Engineer: The target is the CRISPR-associated endoribonuclease Cas2 from an unclassified Thermoplasma: MYAILVYDVDEKRVSKINKYLKRYLIWVQNSVFEGEITDALLNEMMEGLDERLEEGDSVILYKFKTKGYVDRFIIGEKRDLNVI

The starting antibody Fv, numbered sequentially along each chain, is: VH: EVQLQESGPSLVKPSQTLSLTCSVTGDLVADHKWSWIRKFPGNKLEYMGYISSDGSTGYHPSLKSRISITRDTSKNQYYLQLNSVTTEDTATYYCASAKGEVWGAGTTVTVSS VL: DIVLTQSPATLSVTPGDSVSLSCRASQSIENKLHWYQQKSHESPRLLIKYAWLLVSGIPSRFSGSGSGTDFTLSINSVETEDFGMYFCQQVYEKIHTFGGGTKLEIK

This is the structural model for those sequences.
């Protein structure tokens, strides 16, 4: 499957969450991650993410059956993304 | 490893106040949100209320007039106080992390004359 | 107030059967529903978070589905250790109310 994950956490924890999610997905920008992932790894990632969240934090996960459901369009500064 | 343990009386008389203690080891009470849950005879669960990391509380509407949840961060404990108990308050009382991942073993409290 | 209605109240099955337990919310709670198991003389055990997220250490024969108001806990090929009470819990509001429970018992 293909996943897009967006999180909003306290600034003190942003870097730690970023480092954790890099094990599973590709960092796009800010608190946005995406990539291909198996169901088993998605469950592992989300379980570990939930353990790291505190009161007031938020996470939005968009799940797609395949990468083909996602049209990415980039305007502005080019980033080195290994998502395609 | 995080562990929770309930302590308090097993028998309370009607109209008295039920007071329970949850002792927490392996984590800090001040850092997280904690809850009290009870299980009635007949296997019904009731979420009684919570205390957040900032000390704020919330209570089930049916208990709001007689429940109090407090904490002592220096002892790493949080507490349940339920006033004016009746036989309908007979239950097994659990303390638990608010995320529901860690529970105490439970303590059975009987309200009887 | 959010009311969770679990059905059936009791489900009698033989080990090896596959079963589905229902939880219905009185209003939309998005995906903010947890499932618990409670065996006799034990504390509740969290199985599923947020309708579908399997808790670490829980067997993969357990799965959850649904969103909004209708939620299902599925057990593929029930084992003897699975008998007991099952509760849904909403975490949409600050007071995390429980459903009435489903008893899974041996036929």
């Amino acid at each position: 499957m293909y996943a897009i994950l967006v999180y909003d956490v306290d600034e003190k924890r942003v870097s730690k969450i970023n480092k954790y999610l890099k094990r599973y997905l590709i960092w796009v920008q800010n608190s946005v991650f995406e990539g291909e992932i198996t169901d088993a790894l998605l469950n592992e990632m989300m379980e570990g993410l939930d353990e790291r969240l505190e009161e007031g934090d938020s996470v939005i996960l968009y799940k797609f059956k395949t990468k083909g459901y996602v049209d990415r369009f980039i305007i502005g500064e080019k980033r080195d993304l290994n998502v395609i | 490893e995080v562990q929770l343990q309930e302590s308090g009386p097993s028998l309370v008389k009607p109209s008295q106040t039920l007071s329970l203690t949850c002792s927490v080891t392996g984590d800090l009470v001040a850092d997280h949100k904690w809850s009290w849950i009870r299980k009635f005879p007949g296997n019904k669960l009731e979420y009684m209320g919570y205390i957040s990391s900032d000390g704020s509380t919330g209570y089930h509407p049916s208990l709001k007039s007689r429940i109090s949840i407090t904490r002592d961060t220096s002892k790493n404990q949080y507490y349940l106080q339920l006033n004016s108990v009746t036989t309908e308050d007979t239950a097994t009382y659990y303390c638990a992390s608010a995320k529901g991942e860690v529970w105490g073993a439970g303590t059975t409290v009987t309200v009887s004359s | 107030d959010i009311v969770l209605t679990q059905s059936p109240a009791t489900l009698s099955v033989t080990p090896g059967d596959s079963v589905s337990l229902s939880c219905r919310a009185s209003q939309s709670i998005e995906n903010k529903l947890h499932w618990y198991q409670q065996k006799s003389h034990e504390s509740p055990r969290l199985l599923i978070k947020y309708a579908w997220l399997l808790v670490s250490g829980i067997p993969s024969r357990f799965s959850g589905s649904g969103s909004g108001t209708d939620f299902t806990l599925s057990i593929n090929s029930v084992e003897t250790e699975d008998f007991g009470m099952y509760f849904c819990q909403q975490v949409y509001e600050k007071i995390h109310t429980f459903g009435g429970g489903t008893k899974l018992e041996i036929k």

Analyst: All structures and binding effects here are computed predictions, not experimental findings.

Engineer: Would heavy K33Y and S53M with light V55L be a gain or a loss for binding?

Analyst: A predicted loss. Originally, heavy K33 and S53 graze target E55, and light V55 grazes target E47. The new design has no reliable pose, so its contacts cannot explain the drop.

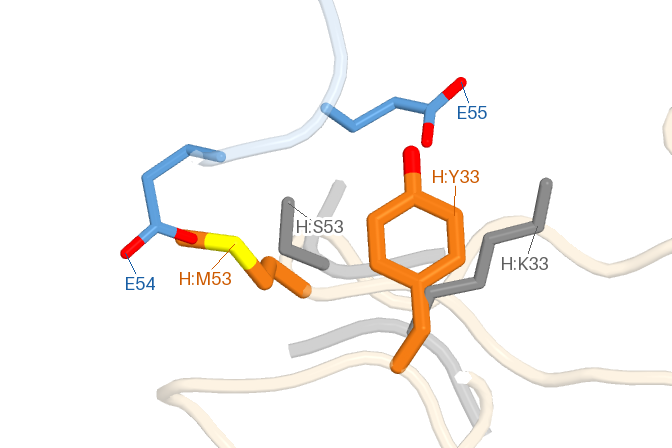
Heavy K33Y and S53M near target E54 and E55, with old side chains gray, new ones orange and target residues blue. In every panel, a dashed line is a polar contact in that particular model; a bond that most other predictions lack is treated as absent in the text.

Engineer: Before I order heavy K33R with light Y50F, L53S and S56G, do they hurt binding?

Analyst: Yes, predicted binding suffers badly, and the placement is uncertain. In the template, light L53 rests against target N43 and M46, and light S56 against target E47. Shrinking both may remove useful packing.

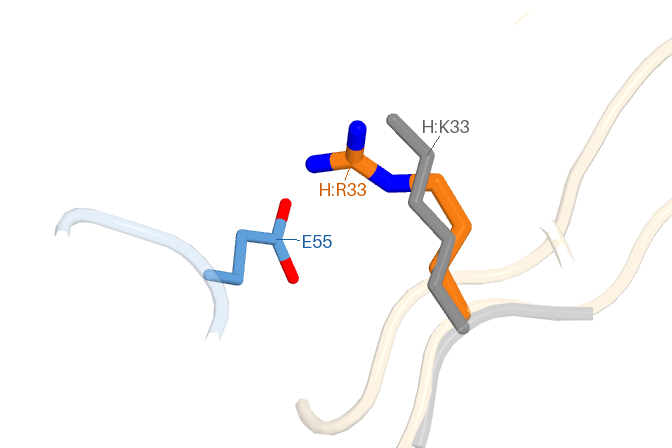
Heavy K33R beside target E55, overlaid on the earlier pose.

Engineer: Are heavy S53T and E101R with light L54R harmful or helpful?

Analyst: Helpful, the predictions say, so this becomes the template. In CDR-H3, heavy E101 sits near the like charges of target E47 and D50, whereas arginine forms salt bridges with target E47 and E51. Turning repulsion into attraction plausibly helps, though the changes come together. Heavy T53 gains hydrogen bonds to target E55, and light K49 adds a bridge to target E51. Light 54 keeps its backbone hydrogen bond to target N43.

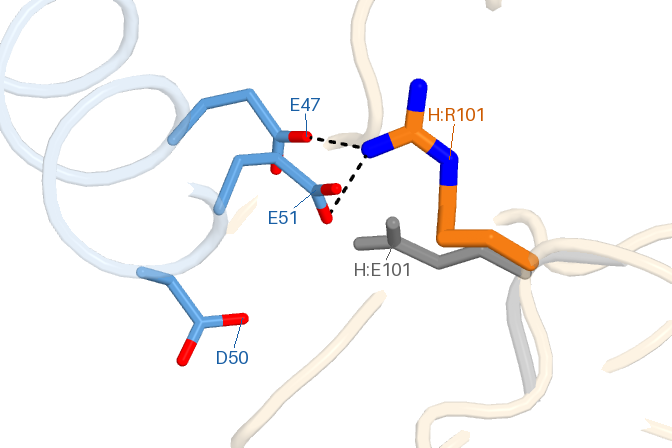
Heavy E101R with target E47, D50 and E51.

Engineer: Would heavy S52A with light K49Y, Y50D and S56T be a gain or a loss?

Analyst: A large predicted loss, with no dependable pose. The changes remove the heavy S52 hydroxyl that bonds to target E55 and the light K49 charge that pairs with target E47, D50 and E51. Light Y50D also puts an acid near target D50, probably adding repulsion.

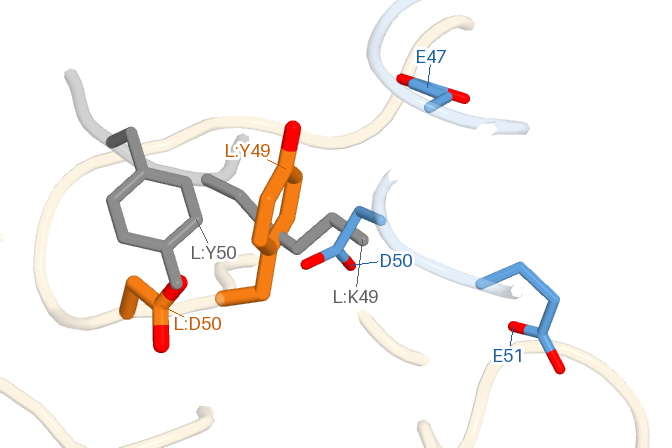
Light K49Y and Y50D with target E47, D50 and E51.

Engineer: Before light L53F, R54T and S56H go on the order sheet, do they hurt binding?

Analyst: Yes, modelled binding falls sharply. Light L53, in CDR-L2, lies against target N43, M46 and E47 on a helix. Phenylalanine may be too bulky there, but without a trustworthy pose that remains a guess.

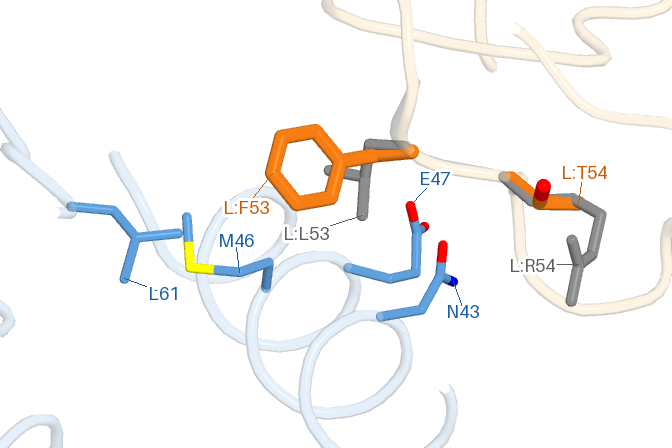
Light L53F and R54T overlaid on the earlier pose, near target N43, M46, E47 and L61.

Engineer: Is heavy S52R with light W52T and R54K harmful or helpful?

Analyst: Harmful, by prediction. Light W52 covers the hydrophobic target residues L42, M46 and L61, while threonine only brushes target N43. Heavy R52 gains a salt bridge to target E55, but heavy T53 loses its hydrogen bonds there. The new contacts, including a bond from light Y50 to target D50, apparently cannot repay these losses.

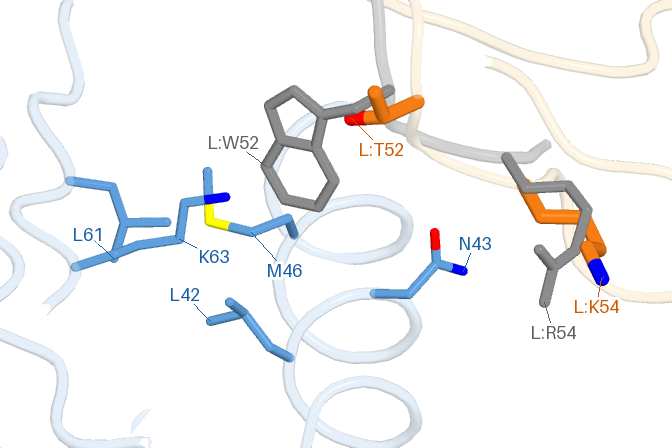
Light W52T and R54K with target L42, N43, M46, L61 and K63.

Engineer: Would light K32Y, L53V, V55I and S56R be a gain or a loss?

Analyst: A predicted gain, and all four enter the template. Where light S56 only skims target E47, arginine packs against it, makes a backbone hydrogen bond and bridges to target E47 and E51. Light K49 gives up those two bridges, and heavy R101 trades its bridge to target E51 for one to D50. Light V53 retains packing on target M46 and E47, light I55 stays marginal, and light Y32 makes no lasting contact. Another positive charge beside the acidic helix is a likely contributor, though it is not isolated.

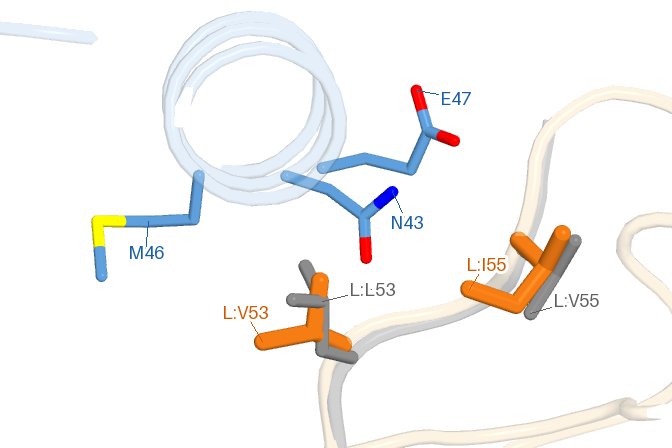
Light L53V and V55I with target N43, M46 and E47.

Engineer: Before I order heavy S52R and R101L with light Y50F and R54S, do they hurt binding?

Analyst: Yes, binding is expected to suffer greatly, and no clear pose emerges. Leucine cannot replace the salt bridges from heavy R101 to target E47 and D50, which may account for part of the damage.

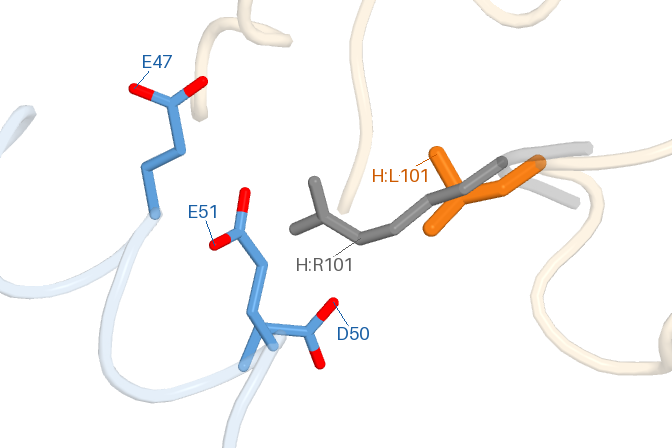
Heavy R101L with target E47, D50 and E51.

Engineer: Are heavy W34R and T53S with light V53I and R54L harmful or helpful?

Analyst: Neither, apparently: predicted binding is about level, so the template stays. Heavy S53 keeps threonine's bonds to target E55, and light I53 packs like valine. Light L54 still bonds to target N43, as a backbone contact allows. Heavy 34 has no stable target contact either way, and light R56 loses its backbone bond to target E47.

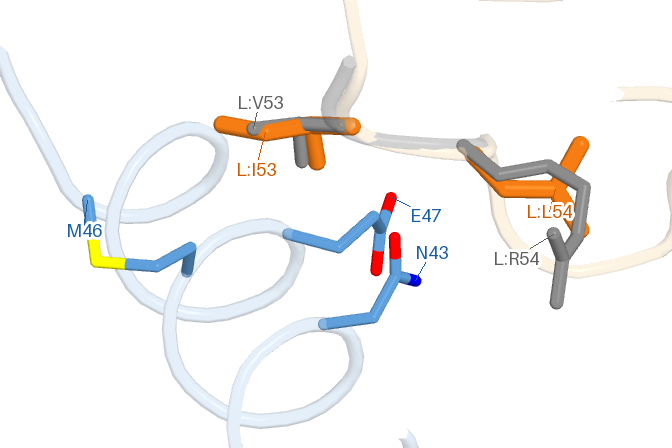
Light V53I and R54L with target N43, M46 and E47.

Engineer: Would heavy H32K with light Y50R be a gain or a loss?

Analyst: A large computed loss, without a settled pose. In the template, heavy H32 hydrogen-bonds to target E54 and light Y50 grazes target D50. Positive charges would seem to suit both acids, so the contacts leave this unexplained.

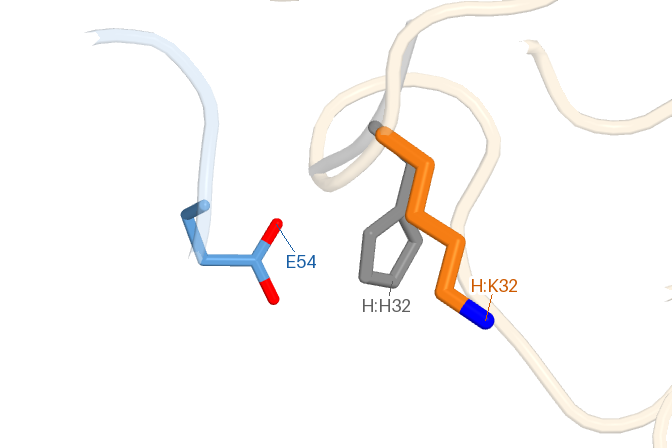
Heavy H32K beside target E54, overlaid on the earlier pose.

Engineer: Before I order light K49N and R54H, do they hurt binding?

Analyst: Yes, severely, in the prediction. Light K49, a framework residue, packs against target D50 and forms a salt bridge, while asparagine offers only a hydrogen bond. Heavy K33 also loses its packing on target E55, and light R56 its backbone bond to target E47. Light H54 retains the bond to target N43, so I suspect the missing lysine, although both changes remove positive charge.

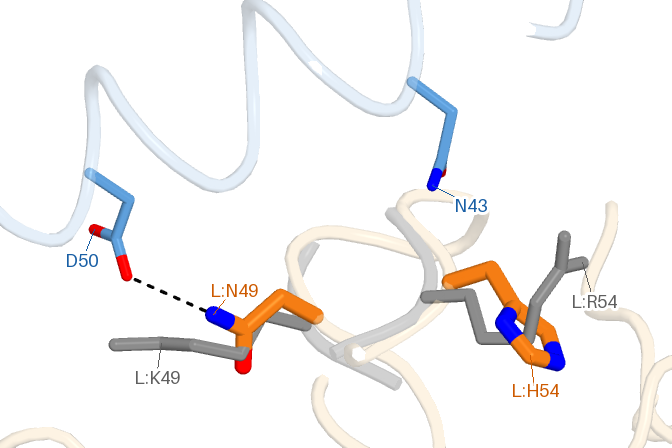
Light R54H and K49N with target N43 and D50.

Engineer: Is heavy S52R with light W52Q, V53Y and R54Q harmful or helpful?

Analyst: Very harmful, as modelled, with no convincing placement. Glutamine probably cannot match the broad ring of light W52 against target L42, M46, L61 and K63. Tyrosine at light 53 may also crowd target M46 and E47.

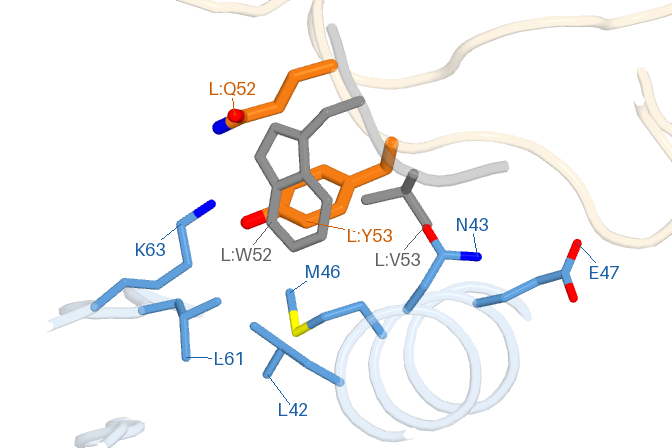
Light W52Q and V53Y with target L42, N43, M46, E47, L61 and K63.

Engineer: Would light R54T and I55V be a gain or a loss?

Analyst: A predicted loss. Their own contacts with target N43 and E47 persist and do not explain it. Elsewhere, heavy H32 loses its bond to target E54, and heavy R101 loses its bond to the target E47 backbone and its bridge to D50. New bridges, from heavy R101 to target E51 and light K49 to target E47, seem not to compensate.

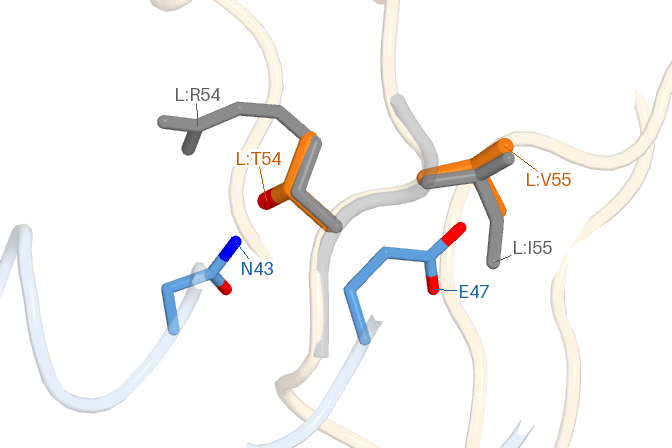
Light R54T and I55V with target N43 and E47.

Engineer: Before I order heavy S52T and R101H with light R54Q, do they hurt binding?

Analyst: Yes, computed binding is far weaker. Histidine, shorter and mostly neutral, just reaches target D50, where heavy R101 bridges to both E47 and D50. Heavy T52 loses serine's bond to target E55, and heavy H32, K33 and T53 each lose a contact with that target loop. Losses at both helix and loop probably contribute.

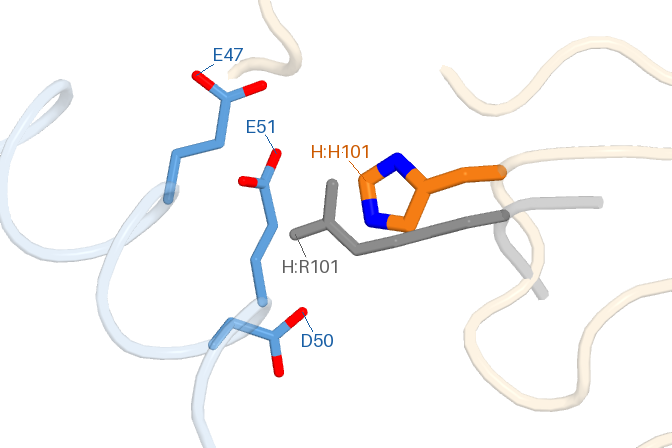
Heavy R101H with target E47, D50 and E51.

Engineer: Is heavy H32R with light Y50W harmful or helpful?

Analyst: Helpful, by prediction, and both join the template. Light W50 hydrogen-bonds to target D50, which tyrosine hardly touches. Heavy R32 gives up histidine's bond to target E54 and only brushes it. The contacts point toward tryptophan, whose ring NH can donate to an acid, but the two effects cannot be separated.

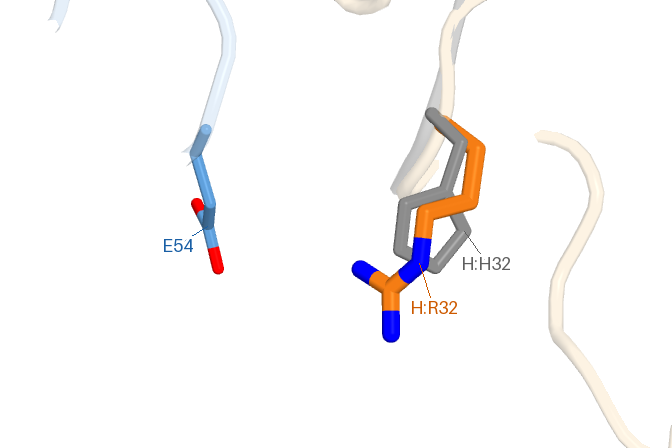
Heavy H32R beside target E54.

Engineer: Which design is best overall?

Analyst: This latest template, which has a confident modelled interface and is predicted to bind far better than the start. It carries heavy H32R, S53T and E101R, plus light K32Y, Y50W, L53V, L54R, V55I and S56R: VH: EVQLQESGPSLVKPSQTLSLTCSVTGDLVADRKWSWIRKFPGNKLEYMGYISTDGSTGYHPSLKSRISITRDTSKNQYYLQLNSVTTEDTATYYCASAKGRVWGAGTTVTVSS VL: DIVLTQSPATLSVTPGDSVSLSCRASQSIENYLHWYQQKSHESPRLLIKWAWVRIRGIPSRFSGSGSGTDFTLSINSVETEDFGMYFCQQVYEKIHTFGGGTKLEIK

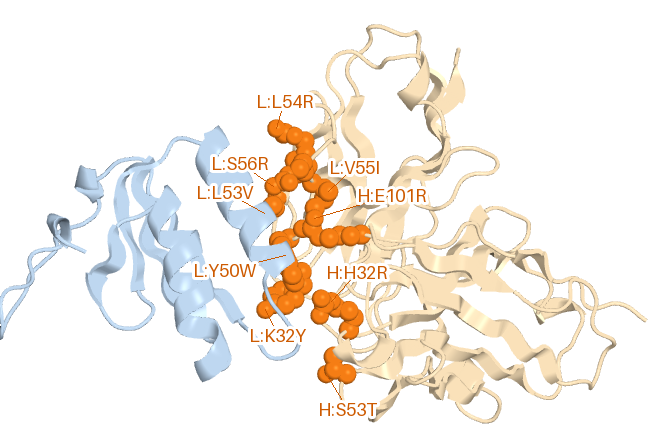
The final complex, with the target pale blue, the binder pale orange and side chains that differ from the start as orange spheres.

Engineer: What does this target want from a binder?

Analyst: The predictions favor long, positive side chains at heavy 101, light 49 and light 56, facing target E47, D50 and E51. Light W50 adds a hydrogen bond there, and heavy K99 bonds to the target backbone. The hydrophobic patch around target M46 favors tryptophan at light 52 and an aliphatic residue, such as valine or isoleucine, at light 53. Target E55 favors small hydroxyl side chains: serine at heavy 52, and serine or threonine at heavy 53. Light 54 bonds through the backbone, with arginine or leucine both appearing acceptable.

The predictions argue against acids facing the acidic helix, removing its positive partners, shrinking light W52 or putting aromatics at light 53. Extra positive charge is no guarantee of improvement. Because every design combines changes, each of these preferences remains an inference.